Side-chain changes in an antibody Fv against a Bdellovibrio ferrous iron transport protein

The target is putative ferrous iron transport protein A from Bdellovibrio: MNLHDMTIKSGQSVEITGFAGEDVLRERLHEMGLRVGSIITILGKAPFGGPLLIRFNTSFLALRKEEASCALVMLK

The starting binder is an antibody Fv: VH: EVQLVQSGAEVKKPGSSVKVSCKASGGGSDDYFVSWVRQAPGQGLEWMGGIFVTFELPNYAQKFQGRVTITADESTSTAYMELSSLRSEDTAVYYCARDPINSARKPTTETSWGQGTLVTVSS VL: NFMLTQPHSVSESPGKTVTISCTRSSGSIDPNLVYWYQQRPGSAPTTVIYRGDKRASGVPDRFSGSIDSSSNSASLTISGLKTEDEADYYCQSIDLNTLIWVFGGGTKLTVL

The two are predicted to dock like this:
């Protein structure tokens, strides 16, 4: 299950279990510091198919649809 | 560089509401968080709340929950703070402050501050 | 929530060095979440230090920030004090559990 398609409530935490999709997008996620085992908190989603706001460690990250789709996750 | 320009000073009667604006220029289309911070005469800085602008996701300090409403209009790059049920102790300078949200394109940098808006509450 | 405690005032002579402390009451202080602001009378705050030890644009290198994990505190150090450094200084951090900003009470720096 990927981060974009998961029905996730605001305030939920998930663990990254893997990465899929295009190499360029996976590299972007790795450059943001996301790794397998990363715990992220979902803060909200922008309207009209906009980005997903997450908190990871001390950072707030905005992930576009295509970026979020590359992160495989499970509920924590 | 981002420049934040706030609306002008206001004089209000107790029981009324005030809405202060904060317009950004120079920041582009980045995602960011806008805080509202006030300072009563001779006092320190007090955080009231803020909003993740693109996400329309406000967060408020407990003290102001129920009296403050923070909104943003991304099309005009303007954030707003409305404080209701004004009392004399709400007399203060109100500041907006802006922090970019971290992303692969723009790493987090320093906070930008507006010039402040004096709100005087008197009968 | 946590509090940030600063001394109410500090003073020192021109050319000397002063250190302003900022102690976090509960939970571990995180250098990536510590900011320092300068406020001169009648003016808006300006950023001096962000993310614990990084100087904002235009800030002289005589301003520095540091973290002491053993005392759970941050410090702003100003060396080579000048009379224009006379101002109020605030530390600030974020409570990641509630996503609120927390300011210290402020420190009035007097340069005698």
């Amino acid at each position: 299950m990927n981060l974009h398609d998961m029905t996730i409530k605001s305030g939920q935490s998930v663990e990254i279990t893997g990465f899929a999709g295009e190499d360029v997008l996976r590299e972007r996620l790795h450059e943001m510091g996301l790794r397998v085992g990363s715990i992220i908190t979902i803060l909200g989603k922008a309207p009209f198919g906009g980005p997903l706001l997450i908190r990871f460690n001390t950072s707030f990250l905005a992930l576009r649809k295509e970026e979020a789709s590359c992160a495989l996750v499970m509920l924590k | 560089e981002v420049q934040l320009v706030q609306s002008g000073a206001e004089v209000k009667k107790p029981g009324s509401s005030v809405k202060v604006s904060c317009k950004a220029s120079g920041g582009g289309s980045d995602d960011y968080f806008v805080s509202w911070v006030r300072q009563a005469p001779g006092q320190g800085l007090e955080w009231m709340g803020g909003i993740f602008v693109t996400f329309e996701l406000p967060n408020y300090a407990q003290k102001f929950q129920g009296r403050v409403t923070i909104t943003a209009d991304e099309s005009t790059s303007t954030a707003y703070m409305e404080l209701s049920s004004l009392r004399s102790e709400d007399t203060a300078v109100y500041y907006c402050a802006r922090d970019p949200i971290n992303s692969a394109r723009k790493p987090t940098t320093e906070t930008s501050w507006g010039q402040g808006t004096l709100v005087t509450v008197s009968s | 929530n946590f509090m940030l405690t600063q001394p109410h005032s500090v003073s020192e002579s021109p050319g000397k060095t002063v250190t302003i402390s900022c102690t976090r009451s509960s939970g571990s202080i995180d250098p990536n979440l510590v900011y320092w602001y300068q406020q001169r009378p009648g003016s808006a705050p300006t950023t001096v230090i962000y993310r614990g030890d990084k100087r904002a644009s235009g800030v002289p290198d005589r301003f520095s920030g540091s973290i002491d994990s053993s005392s759970n505190s941050a410090s702003l150090t100003i060396s080579g004090l000048k009379t224009e450094d006379e101002a109020d200084y605030y530390c600030q951090s974020i409570d990641l559990n509630t996503l609120i900003w927390v300011f210290g009470g402020g420190t009035k720096l007097t340069v005698l």

Binder residues carry the prefix H: for the heavy chain or L: for the light chain, target residues have no prefix, and numbering is sequential along each chain. All structures and effects on binding come from computer prediction, and none is measured at the bench.

The site is mostly a face of strands, with hydrophobic side chains at L43, A46, P51, L53 and F60. T58 lies in an adjoining loop, and a helical flank carries R28, E31, M32 and E67. In the starting model, CDR-H2 sets H:F52 against L53 and F60, H:F55 against the patch around P51, and H:L57 against L43. CDR-H3 runs beside F60 and L61, H:D31 of CDR-H1 pairs with R64, and the light chain covers T58 and F60.

Step 1 makes the change H:N102E, and the predicted effect is positive. The asparagine in CDR-H3 rests on L61 and shares a backbone hydrogen bond with F60. Glutamate keeps both contacts and adds a backbone hydrogen bond with A62, although H:R105 now lies near the like charge of R28. Since the new bond joins main-chain atoms, the side chain probably helps indirectly, by settling the loop along the target strand. This variant becomes the running best.

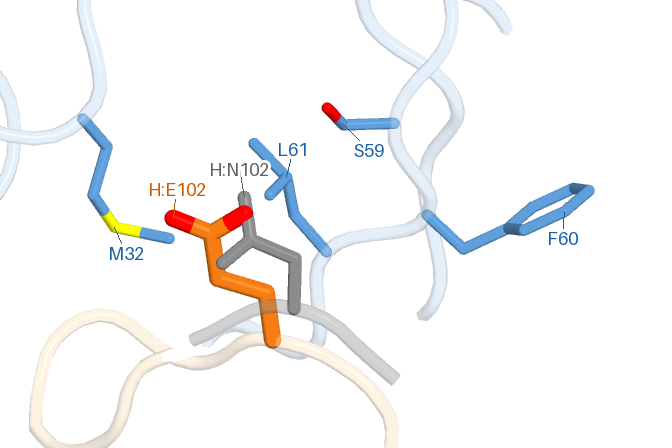
H:N102E beside M32, S59, F60 and L61, with the old side chain gray, the new one orange and target residues blue. In every panel, a dashed line is a polar contact in that particular model; the description keeps to bonds found in a majority of the models.

Step 2, H:D31E + H:R105W, scores about level with the running best. The longer acid at H:31 still touches A62 but loses the salt bridge to R64. Tryptophan at H:105 lies against R64 and removes a positive charge from beside R28 and R64. A lost attraction may offset a relieved repulsion, or both may matter little. The pair is not kept.

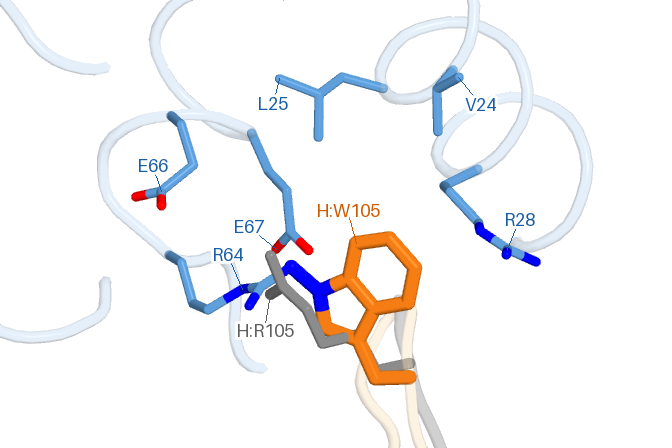
H:R105W with V24, L25, R28, R64, E66 and E67.

In step 3, H:D31S + H:F55S is predicted to be very harmful. Beforehand, H:D31 pairs with R64, and the ring of H:F55 spreads over K45, A46, P51, L52 and L53. The variant cannot be placed reliably on the target. Serine offers neither the charge nor the broad nonpolar surface, though the two losses cannot be separated here.

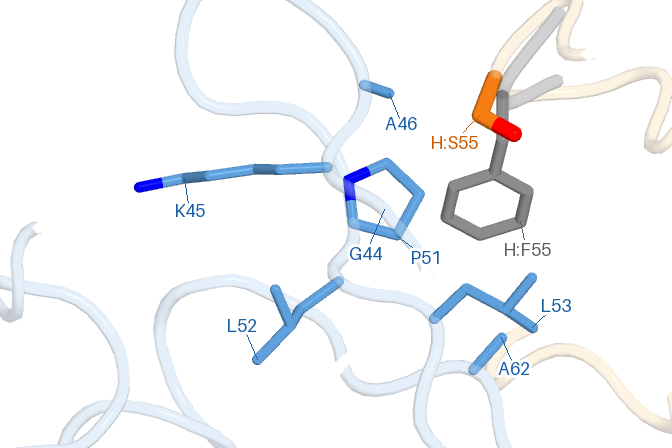
H:F55S laid onto the earlier design's pose, near K45, A46, P51 and L53.

Step 4 brings H:I101S + H:A104E, and predicted affinity decreases sharply. In CDR-H3, H:I101 sits on L53, F60 and L61, while H:A104 fits against R28 and M32. No dependable complex emerges for the variant. Serine may leave the hydrophobic strand face uncovered, and glutamate may be too large for the alanine's place despite the nearby arginine.

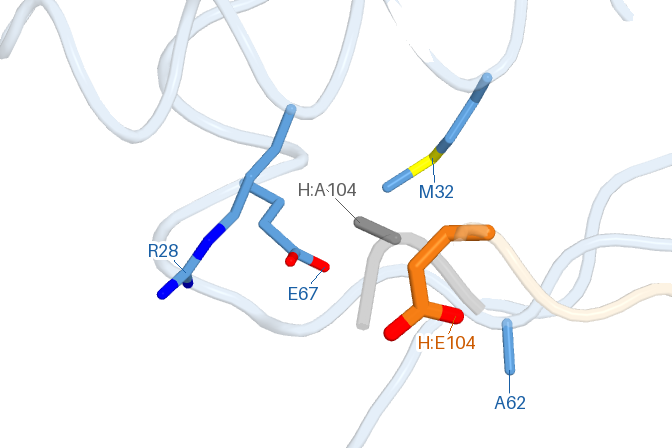
H:A104E with R28, M32, A62 and E67.

Step 5, H:L57F, scores below the running best. Phenylalanine meets L43 as leucine does, but L:W101 loses its contact with F60, and H:R105 is no longer close to R64. The rigid ring may shift the Fv enough to loosen packing elsewhere, so leucine stays.

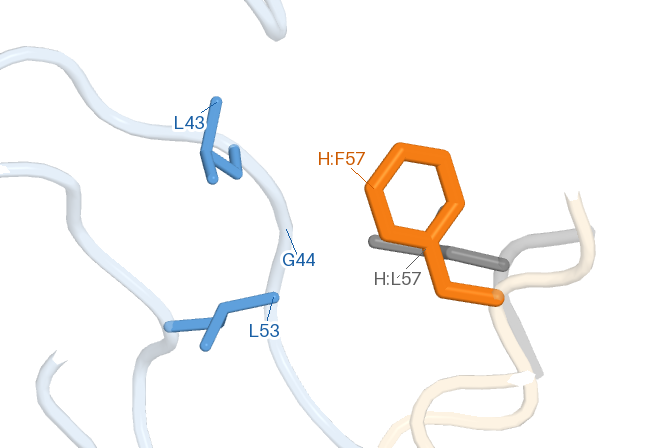
H:L57F with L43, G44 and L53.

In step 6, H:I101M + H:R105N is expected to reduce affinity greatly. The variant has no trustworthy binding geometry. Since the loss of H:R105 is tolerated in step 2, suspicion falls on H:101, where a flexible methionine may fit L53, F60 and L61 less well than the branched isoleucine. The paired change leaves this unproven.

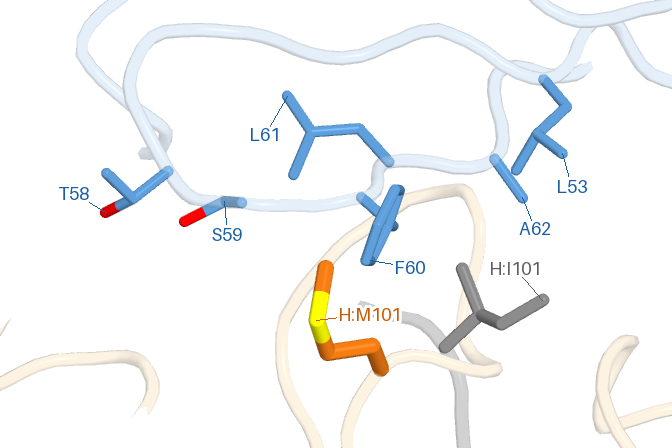
H:I101M laid onto the earlier design's pose, near L53, F60, L61 and A62.

Step 7 tests H:F55M alone, with a strongly negative predicted effect. The phenylalanine's broad contact around A46 and P51 gives way to an uncertain placement of the whole Fv. Methionine is also hydrophobic and fairly large, which suggests that this patch needs the flat face of a ring.

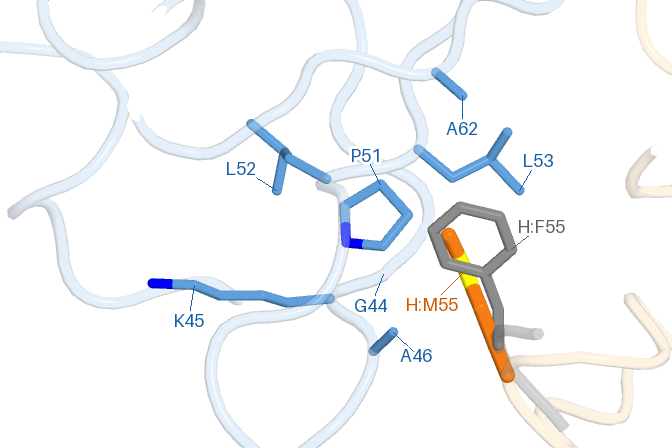
H:F55M with K45, A46, P51, L52 and L53.

Step 8, H:E102D + L:L96F, is predicted to be harmless but brings no gain. Aspartate preserves the backbone bonds to F60 and A62, consistent with either acid serving at H:102. In CDR-L3, phenylalanine retains the leucine's backbone bond to R55 and its contacts with R55, T58 and F60, and also reaches N57 and S59. The wider footprint yields no net benefit in this pair, and the running best stands.

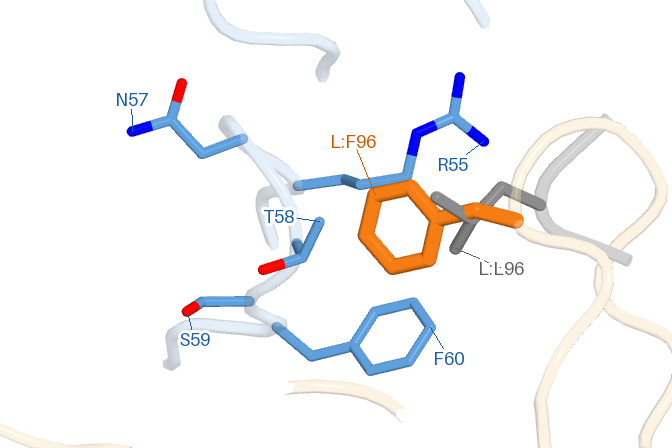
L:L96F with R55, N57, T58, S59 and F60.

With H:F52I in step 9, predicted affinity decreases steeply. The original ring lies against L53 and F60, whereas the isoleucine variant finds no convincing position. A shorter, branched side chain probably cannot span the two residues or reproduce the aromatic contact with F60.

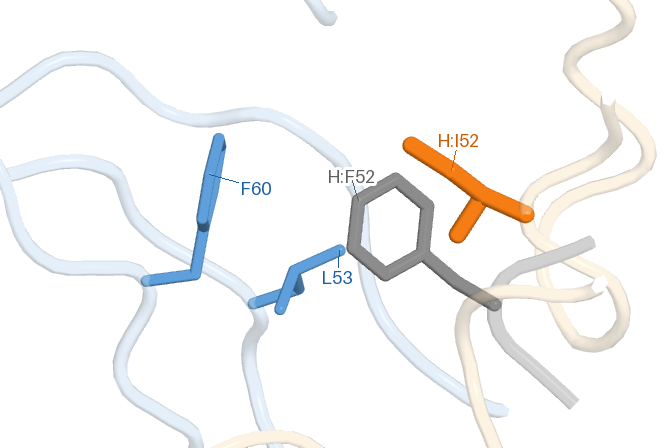
H:F52I with L53 and F60.

Step 10, L:I94L, leaves predicted affinity essentially unchanged. Isoleucine at this CDR-L3 position only grazes F60. Leucine makes fuller contact, but L:W101 loses its own contact with the same ring. One group seems simply to replace another, and the change is not carried forward.

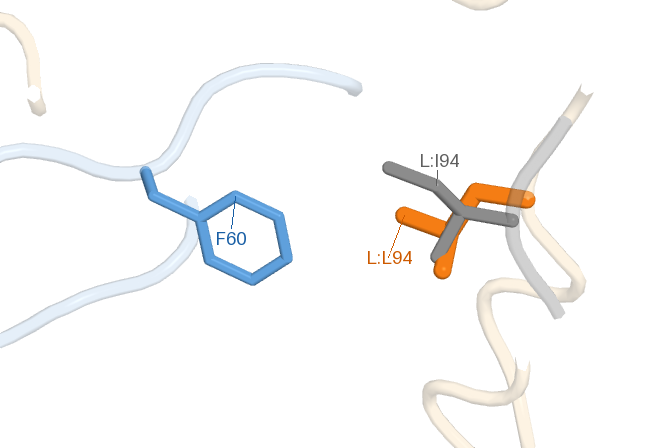
L:I94L with F60.

Step 11 combines H:F55E + L:L99F and scores far below the running best. The old residues cover the P51 patch and F60 respectively, and the new complex is too uncertain to read. Putting a carboxylate on a largely nonpolar patch is likely to be costly. Because replacing H:F55 alone can be this damaging, the step says little about phenylalanine at L:99.

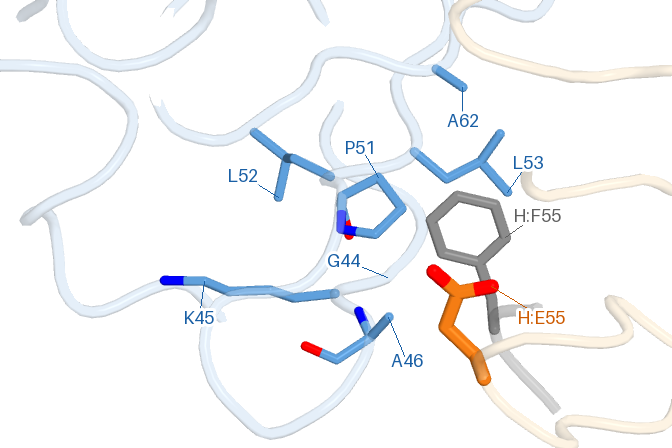
H:F55E laid onto the earlier design's pose, near K45, A46, P51 and L53.

In step 12, H:L57W is predicted to be severely harmful. Leucine rests on L43, but with tryptophan there is no reliable model of the interface. Together with the milder loss for phenylalanine, this suggests that the space beside L43 tolerates added bulk poorly.

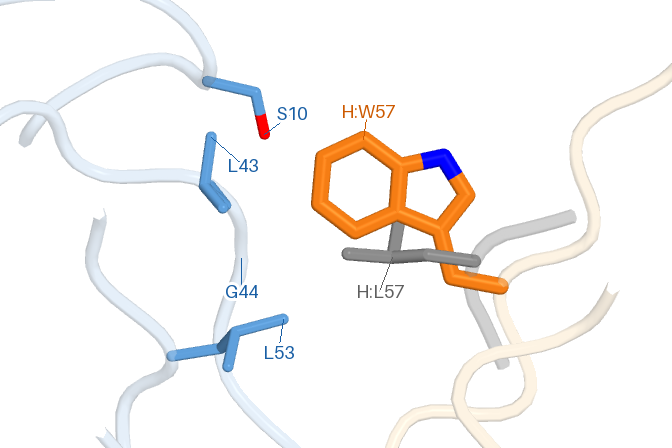
H:L57W with S10, L43, G44 and L53.

Step 13 makes the change H:L57T, and the predicted effect is negative. The smaller, more polar threonine keeps no consistent contact with the target. Elsewhere, H:F55 gains G44 and H:A104 leaves M32. Leucine thus appears long enough to reach L43 without crowding it, and it remains in the running best.

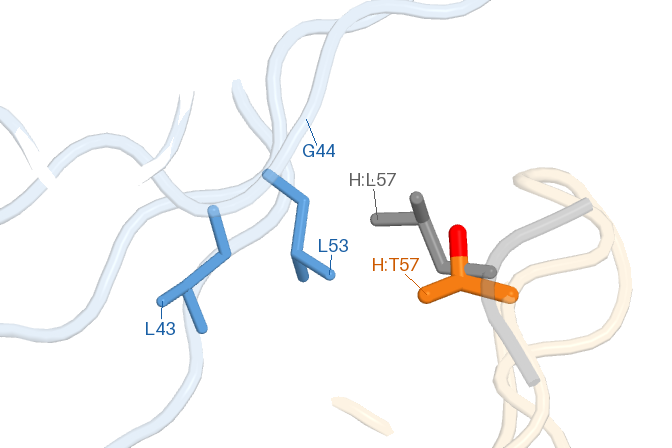
H:L57T with L43, G44 and L53.

Step 14, H:R105Q + L:I94W, has a neutral predicted effect. Glutamine removes the like charge near R28 and R64 but only brushes those residues and E67. Tryptophan at L:94 leans on F60 while L:W101 comes away, the same exchange as in step 10. Both positions seem permissive, and neither change is kept.

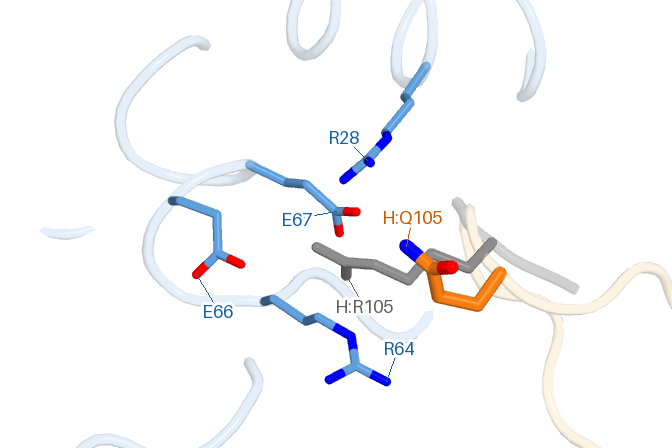
H:R105Q with R28, R64, E66 and E67.

With L:L99I in step 15, predicted affinity increases greatly. Leucine at this CDR-L3 position touches only F60, whereas isoleucine touches both F60 and L43. In CDR-H3, H:S103 comes to rest on A62, and H:E102 loses its backbone bond to F60. The two side chains are isomers, so the gain probably comes from shape, with the branch nearer the backbone letting one residue bridge two hydrophobic groups. The running best now carries H:N102E + L:L99I.

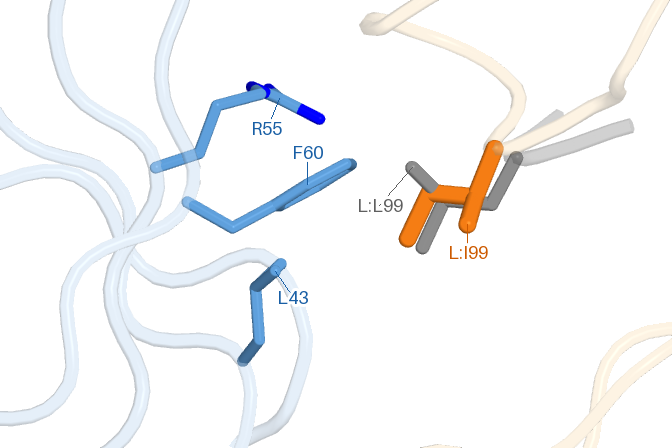
L:L99I with L43, R55 and F60.

Step 16, L:D30T + L:I99L, is expected to reduce affinity. Threonine in CDR-L1 contacts T58 as aspartate does. The return to leucine gives up L43, and H:S103 leaves A62. A new hydrogen bond from L:N32 to the T58 backbone and a contact between H:R105 and R64 do not make up the difference. The reversal at L:99 is the likelier cause, given step 15, and the running best is retained.

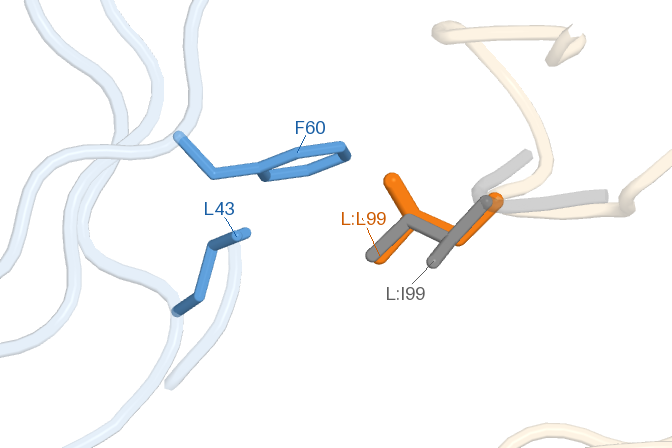
L:I99L with L43 and F60.

In step 17, H:F55R scores far below the running best. With the ring gone from the P51 patch, the Fv again has no well-defined position. Arginine has size and a planar tip, but its charge probably suits neither the nonpolar surface nor the neighboring K45.

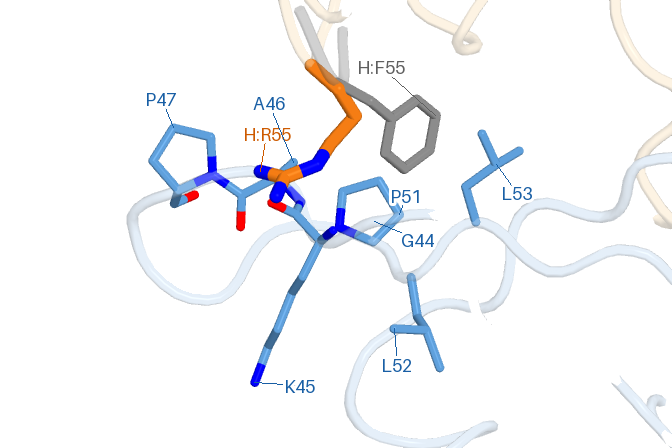
H:F55R laid onto the earlier design's pose, near K45, A46, P47, P51 and L53.

Step 18, H:F55W + L:L96I, is expected to enhance affinity. Tryptophan keeps the phenylalanine's contacts, extends to G44 and A62, and forms a hydrogen bond to the backbone of P51, for which its ring NH is a natural donor. Isoleucine at L:96 preserves the backbone bond to R55 and the contacts with T58 and F60, and also lies against R55. Meanwhile H:D31 leaves A62 and H:I101 leaves L53. The larger ring is a plausible source of the gain, but neither change is tested alone. Both are carried forward.

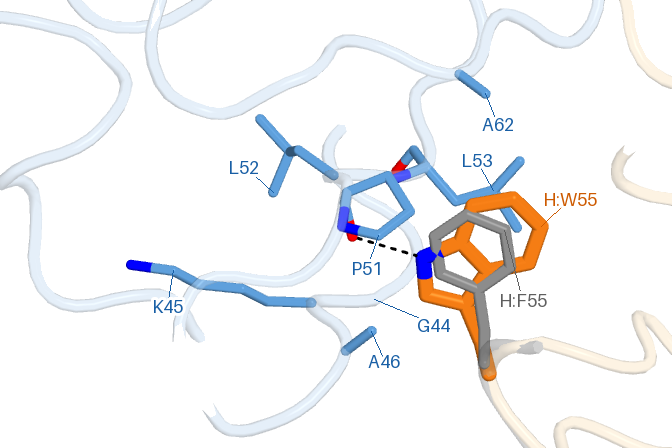
H:F55W with G44, K45, A46, P51, L52, L53 and A62.

The best design overall carries H:F55W + H:N102E + L:L96I + L:L99I. It scores far above the start, and its interface is predicted with confidence.

Its sequence is: VH: EVQLVQSGAEVKKPGSSVKVSCKASGGGSDDYFVSWVRQAPGQGLEWMGGIFVTWELPNYAQKFQGRVTITADESTSTAYMELSSLRSEDTAVYYCARDPIESARKPTTETSWGQGTLVTVSS VL: NFMLTQPHSVSESPGKTVTISCTRSSGSIDPNLVYWYQQRPGSAPTTVIYRGDKRASGVPDRFSGSIDSSSNSASLTISGLKTEDEADYYCQSIDINTIIWVFGGGTKLTVL

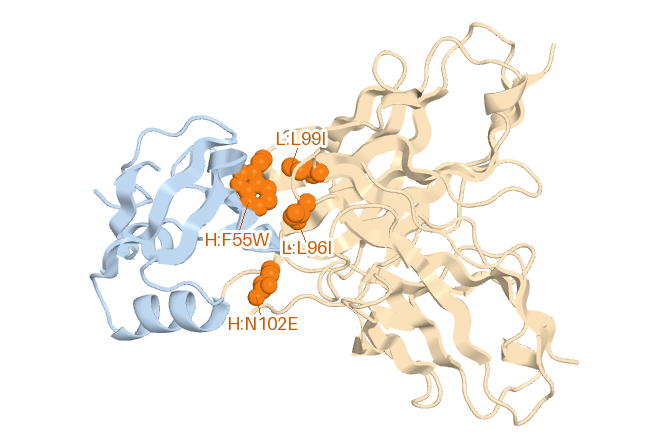
The whole final complex, with the target pale blue, the binder pale orange and the side chains that differ from the start as orange spheres.

Against this target, the predictions favor closely fitted hydrophobic side chains across the strand face. H:55 calls for a large aromatic ring on the P51 patch, either phenylalanine or, as in the best design, tryptophan. Phenylalanine is preferred to isoleucine at H:52, against L53 and F60, and isoleucine to leucine at L:99, where it bridges F60 and L43. Leucine is the best residue tried at H:57, although its contact with L43 is not evident in the final model. Along the strand from F60 to A62, the predictions favor an acidic residue at H:102 with its backbone bonded to A62 and, on the evidence of paired changes only, isoleucine at H:101. L:96 accepts several hydrophobic side chains while its backbone holds R55.

The changes to avoid, by the same predictions, are small, flexible or charged replacements for the ring at H:55, loss of the ring at H:52, and aromatic bulk or a short polar residue at H:57. Replacing H:I101 or enlarging H:A104 is also suspect. Extra contact with F60 from L:94 and removal of the charge at H:105 are tolerated, but show no predicted benefit in the variants tried.